# Side-chain replacements in a minibinder against a CarD-like protein

The target was a CarD-like protein from Thomasclavelia, possibly a single domain of it.

Target sequence: MYKIGDTVLYGREGVCKIKDIVTRKLNNIDKQYYFLTPLDDHITILVPTDNEEALSKMRKVLSKKDIYELIKTMPDNETIWINDKNIRKQKYNDIINHGNHEQLVKLTKTLYLNKQKQEKAGKKFHVQDQHFLQTAEKMLYDEFCHTLNLKPEQILPFILETLKEN

The site was helical, with nonpolar and aromatic residues, including Met74, Tyr112, Leu140, Tyr141, Phe144, Leu156, Ile159 and Leu160, alongside charged ones such as Glu119, Glu137 and Lys164.

Starting 73-residue minibinder: ERERERERERLERLIARLRTARDPTEFFDAILALARKMKVDDRARMRLALLFAFGGLSPEDVIRELRRAVREQ

Predicted complex (target, then binder):
Amino acid sequence: MYKIGDTVLYGREGVCKIKDIVTRKLNNIDKQYYFLTPLDDHITILVPTDNEEALSKMRKVLSKKDIYELIKTMPDNETIWINDKNIRKQKYNDIINHGNHEQLVKLTKTLYLNKQKQEKAGKKFHVQDQHFLQTAEKMLYDEFCHTLNLKPEQILPFILETLKEN
Amino acid sequence: ERERERERERLERLIARLRTARDPTEFFDAILALARKMKVDDRARMRLALLFAFGGLSPEDVIRELRRAVREQ
């Protein structure tokens, strides 16, 4: 499955490193755990390797090639706006916690475009949607910086140059 | 006050550069110059990059997002 030293996305925590894989005895049964640490934090997150729900939150980080391809698709990505606030909350939480990178990008695009639409209409952007947007932005930002080994100030020029090559 | 006026003039020139860009390279360079001049933080730079990647940023969209970023930091 995953190995010590692997970098993964885990739920809304974003980019984490697998620091260790340990086996411990619980109720006379050996239990195996991934020990995850977010890249920008020192906390440890324990993920039982036999818990399918927790494992569904773990996703591989993209390669440099995959990130280039992801960026190039962004102009053509469709949106996934949902009018019903409660259904939207459920779906967008699912994307943040379990979604692949294409879904994260589509969510981010959807929320940005809706924010612009609301502002043009003189309305305020919903607080929960702003939280989804901030979370998705951070997840993408952290992964791009990590995988591409870029300083934060280099992200804007990098994306612009990548799109110019289309 | 005099320094404030000079800074406003420099900002206005960069905005004009953005509005008069003739090709994507000139437009990109103007965005980068504005972002640097206005001292927007790294998250705002990522947001601007994503907005551009999603397509359809006008000069006015860029200016609006940059001004919002300055207000929020």

All structures and binding effects were model predictions, and experiments might show otherwise. Each step made replacements in the best binder so far, called the parent, and was compared with it.

## Step 1: alanine 53 to aspartate

This replacement was predicted to destabilize the complex severely. Ala53, on binder helix 3, had rested against target Met74, and the variant could not be placed reliably. Burying a carboxylate beside methionine was probably costly.

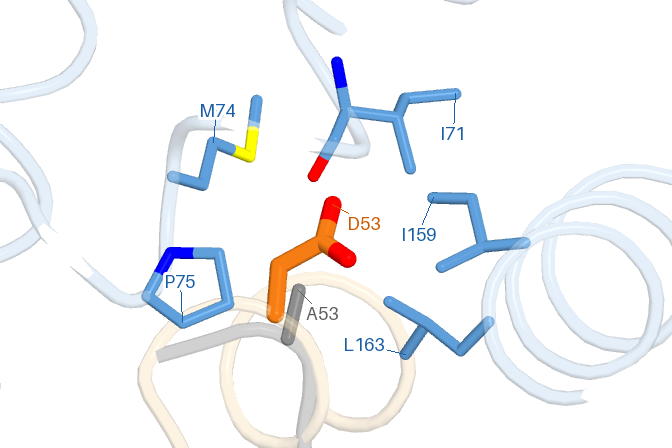
Alanine 53 to aspartate near target Met74, with the old side chain gray, the new one orange and target residues blue. In every panel, a dashed line is a polar contact in that particular model; a bond that most other predictions lack is treated as absent in the text.

## Step 2: arginine 47 to leucine

Predicted affinity was far lower, with no dependable binding mode. Arg47, on helix 3, had lain against target Tyr112 and formed a salt bridge with Glu137. Leucine cannot pair with a carboxylate, which likely explained the loss.

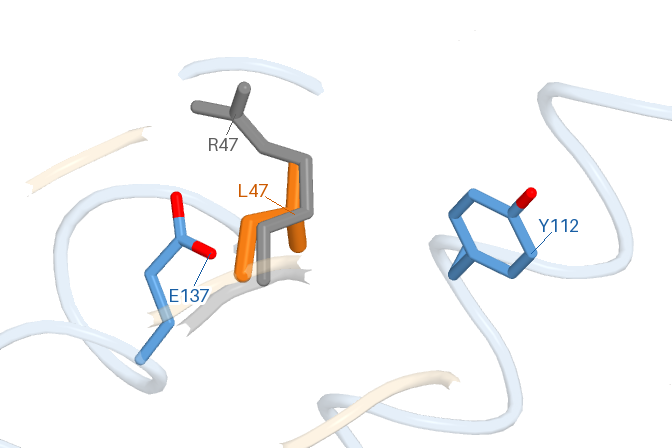
Arginine 47 to leucine beside target Tyr112 and Glu137.

## Step 3: alanine 53 to isoleucine, arginine 68 to phenylalanine

The modelled interface deteriorated sharply, leaving the binder's position uncertain. Isoleucine may have crowded target Met74, while phenylalanine on helix 4 could not reproduce the salt bridge to target Glu119.

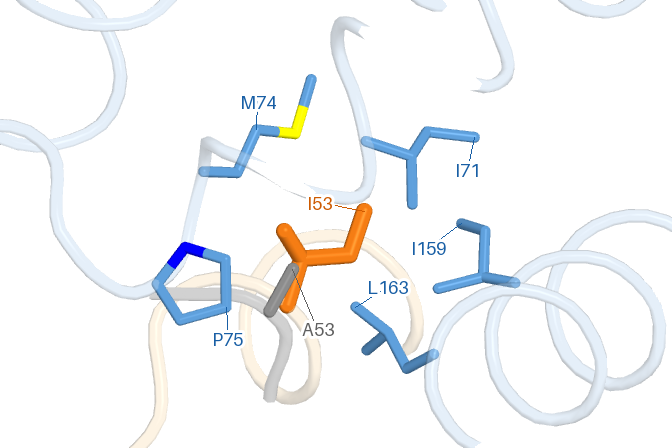
Alanine 53 to isoleucine near target Met74, Ile159 and Leu163.

## Step 4: arginine 43 to isoleucine, alanine 53 to valine, phenylalanine 54 to glutamate

Together these were predicted to be highly damaging, and no trustworthy complex emerged. Arg43 had met target Tyr141, Ala53 had met Met74, and Phe54 had spanned Met74, Thr108, Lys109 and Tyr112. Exchanging that ring for a charge was one plausible cause.

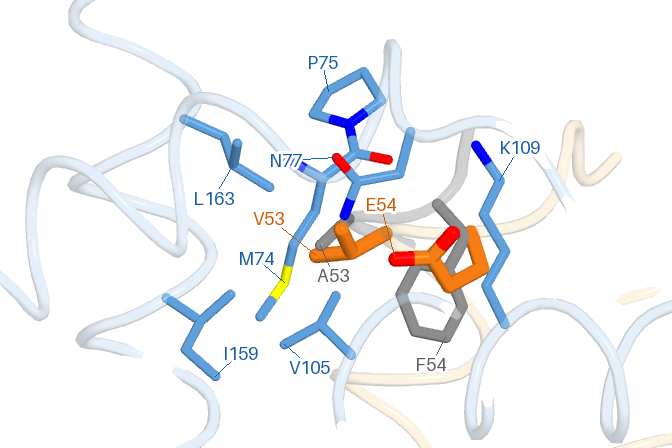
Phenylalanine 54 to glutamate and alanine 53 to valine, overlaid on the parent's pose near target Met74 and Lys109.

## Step 5: leucine 32 to isoleucine, arginine 43 to tryptophan, alanine 49 to valine

The modelled interaction became much weaker and its geometry uncertain. Leu32, on helix 2, and Ala49 had both contacted target Leu156, where branching near the backbone may have fitted poorly. Tryptophan might also have been too bulky beside target Tyr141.

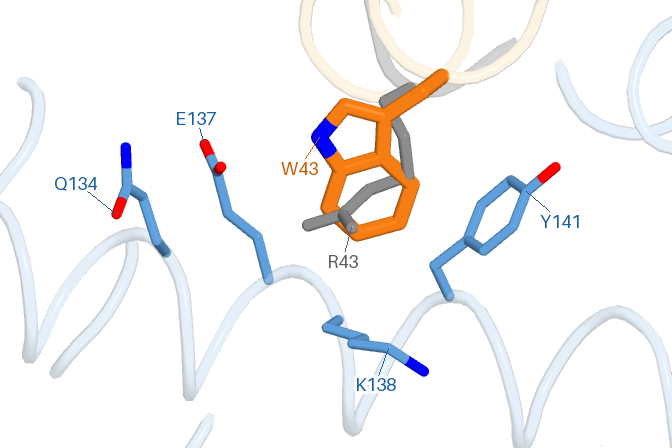
Arginine 43 to tryptophan near target Lys138 and Tyr141.

## Step 6: aspartate 42 to methionine, arginine 43 to methionine

Predicted affinity was higher, and this variant became the parent. On helix 3, Met42 kept the contacts with target Tyr141 and Pro152 and added Glu153, while Met43 reached beyond Tyr141 to Glu137 and Lys138. Flexible, nonpolar chains may have covered the tyrosine better than charged ones. Binder Arg45 also gained contact with target Leu156.

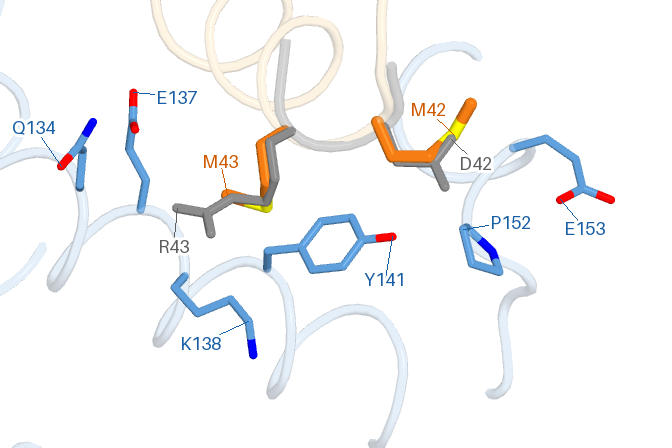
Aspartate 42 and arginine 43, each to methionine, around target Tyr141.

## Step 7: threonine 25 to valine, isoleucine 31 to leucine

The pair was predicted to destabilize the complex. Valine lacked the hydroxyl of Thr25, and a hydrogen bond to target Lys164 disappeared, possibly accounting for the decline. Position 31 lost only a marginal contact with target Leu156.

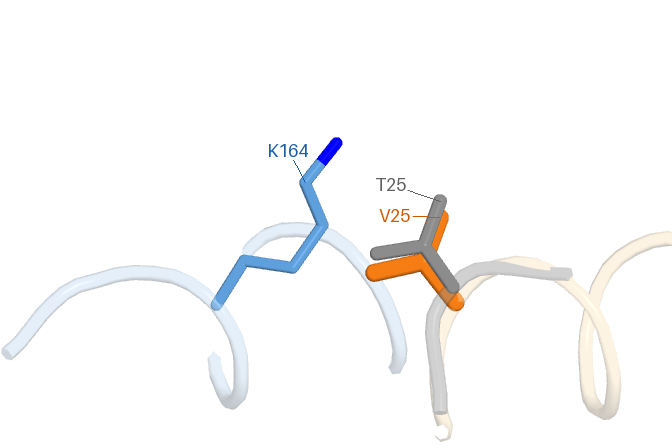
Threonine 25 to valine beside target Lys164, with the parent overlaid on the new pose.

## Step 8: arginine 47 to tyrosine, alanine 49 to isoleucine, glutamate 65 to tyrosine

Predicted affinity fell steeply, without a reliable bound arrangement. Tyrosine removed the charge that paired with target Glu137, and isoleucine added bulk facing Leu156 and Ile159; either could have been responsible. Binder Glu65 had only grazed target Gln116.

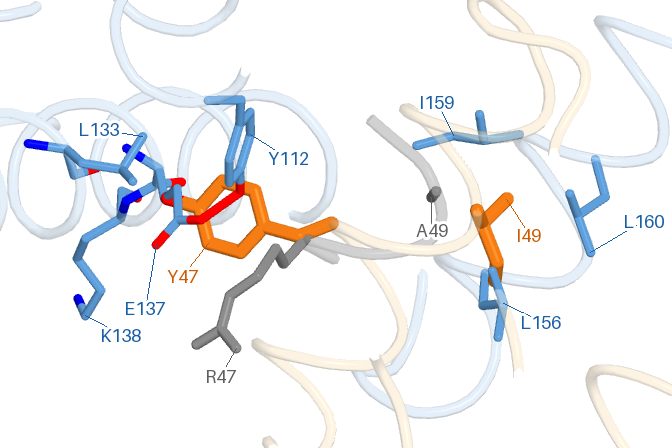
Arginine 47 to tyrosine and alanine 49 to isoleucine, overlaid on the parent's pose near target Glu137 and Leu156.

## Step 9: methionine 43 to tyrosine, phenylalanine 54 to leucine

The modelled interface deteriorated greatly, and the new contacts could not be assigned. Leucine may have been too small to span target Met74 and Tyr112, or tyrosine too rigid to follow methionine along target Lys138 and Tyr141.

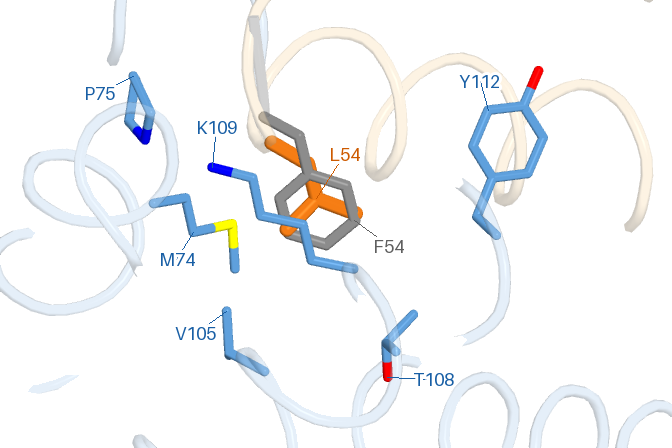
Phenylalanine 54 to leucine near target Met74, Lys109 and Tyr112.

## Step 10: phenylalanine 28 to tyrosine, methionine 46 to phenylalanine, phenylalanine 52 to leucine

These replacements were predicted to stabilize the complex, and all were carried forward. Phe46 retained target Leu140, Tyr141 and Phe144 and also reached Ile155 and Ile159, suggesting a better-filled hydrophobic pocket. Tyr28 added target Leu163 to its contacts with Leu160 and Lys164, and Leu52 stayed against Leu160, although binder Thr25 lost its hydrogen bond. No individual contribution was isolated.

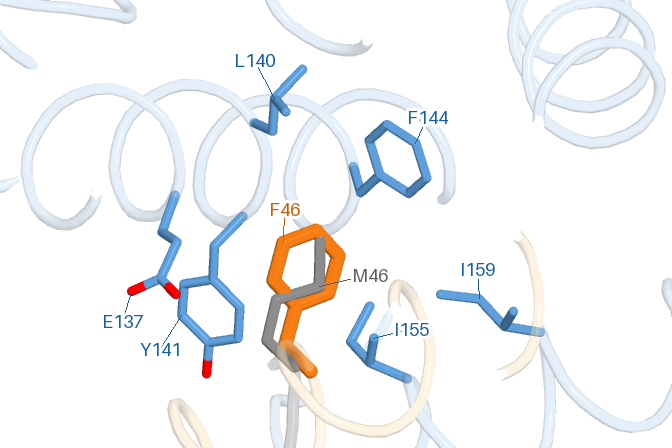
Methionine 46 to phenylalanine among target Leu140, Tyr141, Phe144, Ile155 and Ile159.

## Step 11: threonine 25 to aspartate, arginine 47 to histidine, leucine 52 to tyrosine

A much weaker modelled interaction resulted. Asp25 gained a salt bridge to target Lys164, and Tyr52 reached Leu163. However, His47 left target Tyr112 and held Glu137 by a hydrogen bond instead of a salt bridge, which may have outweighed those gains.

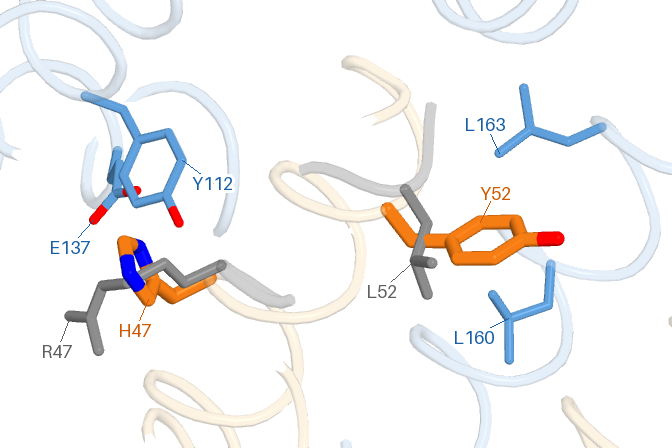
Arginine 47 to histidine and leucine 52 to tyrosine, with target Tyr112, Glu137, Leu160 and Leu163.

## Step 12: methionine 42 to glycine, arginine 45 to histidine, arginine 68 to lysine

Predicted affinity was lower. Gly42 gave up methionine's packing against target Pro152 and Glu153 and may have loosened the helix. The other replacements seemed milder: His45 contacted target Glu153 as well as Leu156, and Lys68 preserved the salt bridge to target Glu119.

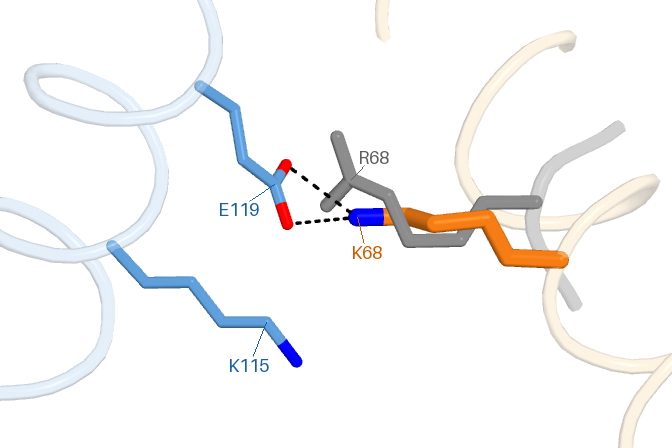
Arginine 68 to lysine beside target Lys115 and Glu119.

## Step 13: leucine 50 to isoleucine

This replacement was predicted to be tolerated, with essentially no change, so the parent was retained. Ile50 kept target Met74 but lost Tyr112, as did binder Arg47, suggesting that these particular tyrosine contacts were dispensable.

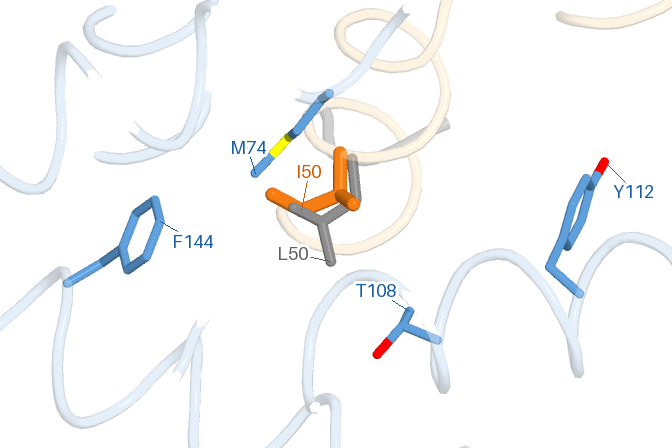
Leucine 50 to isoleucine near target Met74 and Tyr112.

## Step 14: methionine 43 to valine, leucine 50 to phenylalanine, glutamate 65 to glutamine

The modelled interaction weakened. Phe50 traded target Tyr112 for Leu140, Phe144 and Ile159, the shorter Val43 lost target Lys138, and Gln65 remained peripheral. The added hydrophobic contacts brought no net benefit, and the cause was unclear.

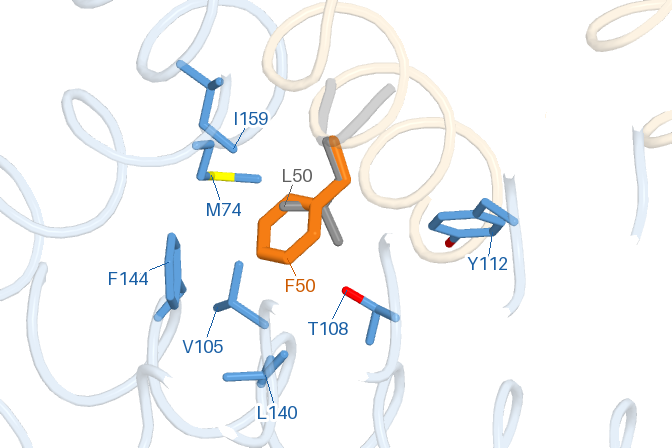
Leucine 50 to phenylalanine among target Met74, Leu140, Phe144 and Ile159.

## Step 15: arginine 47 to glutamine, alanine 49 to leucine

The combination was predicted to be very damaging. Gln47 formed a hydrogen bond to target Glu137 in place of the salt bridge. Leu49 still met target Leu156 and Ile159, but binder Phe46 lost Ile155 and Ile159, as though the larger neighbor had wedged the helices apart.

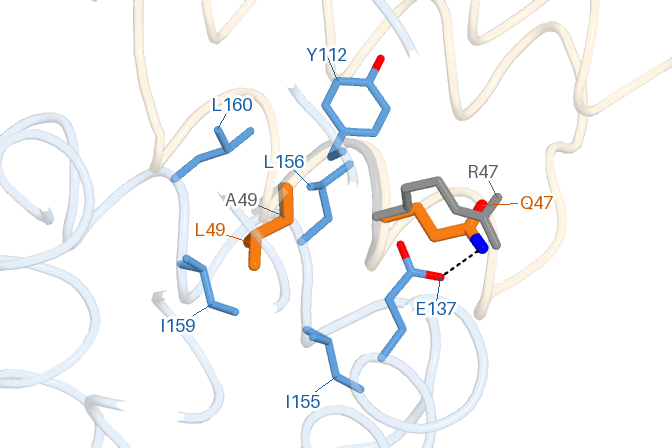
Alanine 49 to leucine and arginine 47 to glutamine near target Glu137, Leu156 and Ile159.

## Step 16: arginine 45 to histidine, arginine 47 to leucine

Predicted affinity dropped sharply. His45 only brushed target Leu156, where arginine had packed, and Leu47 touched target Glu137 without balancing its charge. Given step 2, the missing salt bridge was the likelier cause.

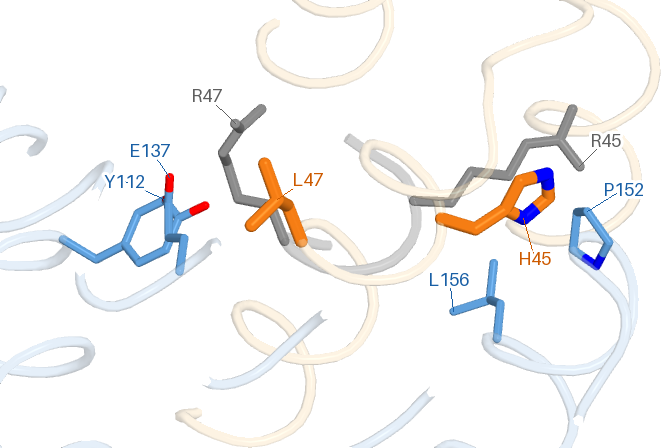
Arginine 47 to leucine and arginine 45 to histidine, with target Glu137 and Leu156.

## Step 17: phenylalanine 46 to isoleucine, arginine 47 to tyrosine, phenylalanine 54 to tryptophan

This set was predicted to destabilize the complex greatly and gave no credible placement. It altered the packing at target Phe144, the charge pairing at Glu137 and the ring against Met74 simultaneously, so the effects could not be separated.

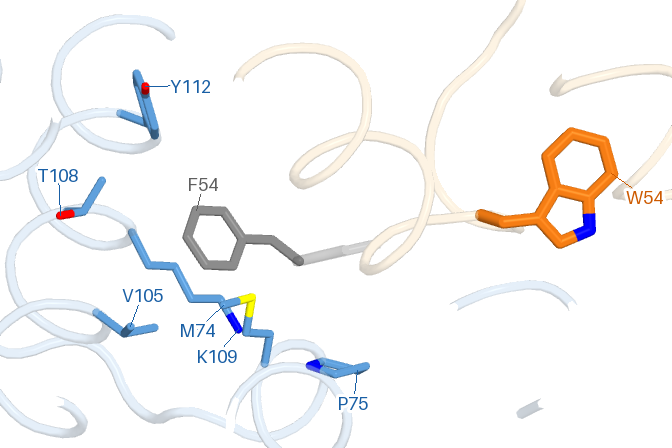
Phenylalanine 54 to tryptophan, overlaid on the parent's pose near target Met74 and Tyr112.

## Step 18: tyrosine 28 to isoleucine, arginine 68 to glutamate

The modelled interface deteriorated. The smaller Ile28 kept target Leu160 but no longer reached Leu163 or Lys164. Glu68 turned the salt bridge with target Glu119 into a presumably repulsive pairing. Both may have contributed.

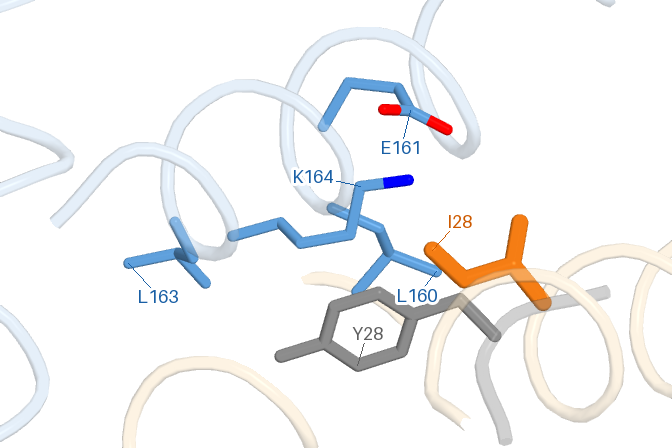
Tyrosine 28 to isoleucine beside target Leu160, Leu163 and Lys164.

## Step 19: alanine 49 to glycine

The modelled interaction became stronger, and the replacement was kept. Alanine had pressed against target Leu156 and Ile159, whereas glycine scarcely touched them, so local contacts did not explain the gain. Removing the methyl group may have eased a tight approach between helices, consistent with the poor predictions for combinations containing valine, isoleucine or leucine here.

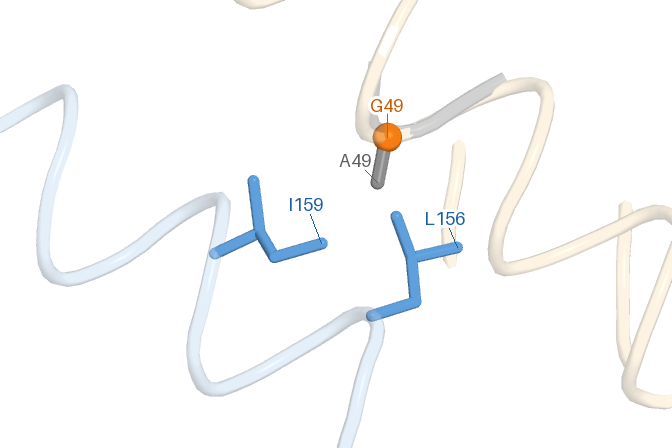
Alanine 49 to glycine facing target Leu156 and Ile159.

## The final design and the target's preferences

The best design combined the replacements of steps 6, 10 and 19. Its interface was confidently modelled, and its predicted affinity was far higher than at the start.

Final sequence: ERERERERERLERLIARLRTARDPTEFYDAILALARKMKVDMMARFRLGLLLAFGGLSPEDVIRELRRAVREQ

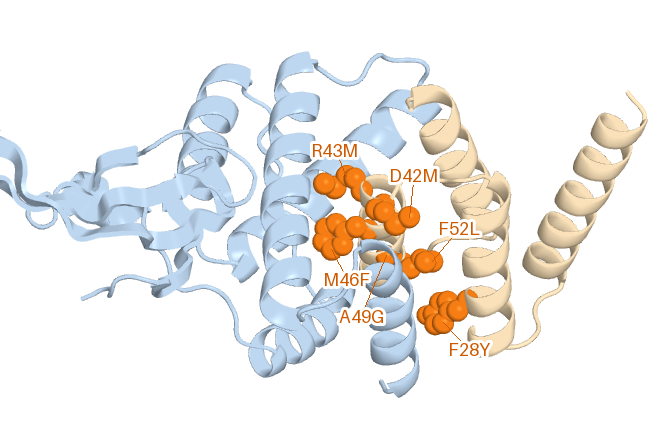
The final complex, with the target pale blue, the binder pale orange and replaced side chains as orange spheres.

The predictions favored a largely nonpolar face on binder helix 3. Aromatic Phe46 occupied the pocket around target Phe144, Phe54 and Leu50 covered target Met74, and flexible methionines at 42 and 43 lay against target Pro152 and Tyr141, respectively. From helix 2, Tyr28 and Leu32 joined Leu52 around target Leu160. Support for most of these choices came from contacts and combined replacements.

Single replacements gave clearer support for arginine at 47, opposite target Glu137, glycine at 49, and alanine over aspartate at 53. A positive residue at 68 also appeared to suit target Glu119. The predictions disfavored removing Arg47, placing acids at 53 or 54, and combinations that enlarged 49 or 53 or replaced Phe54. Additional contacts alone did not ensure higher predicted affinity.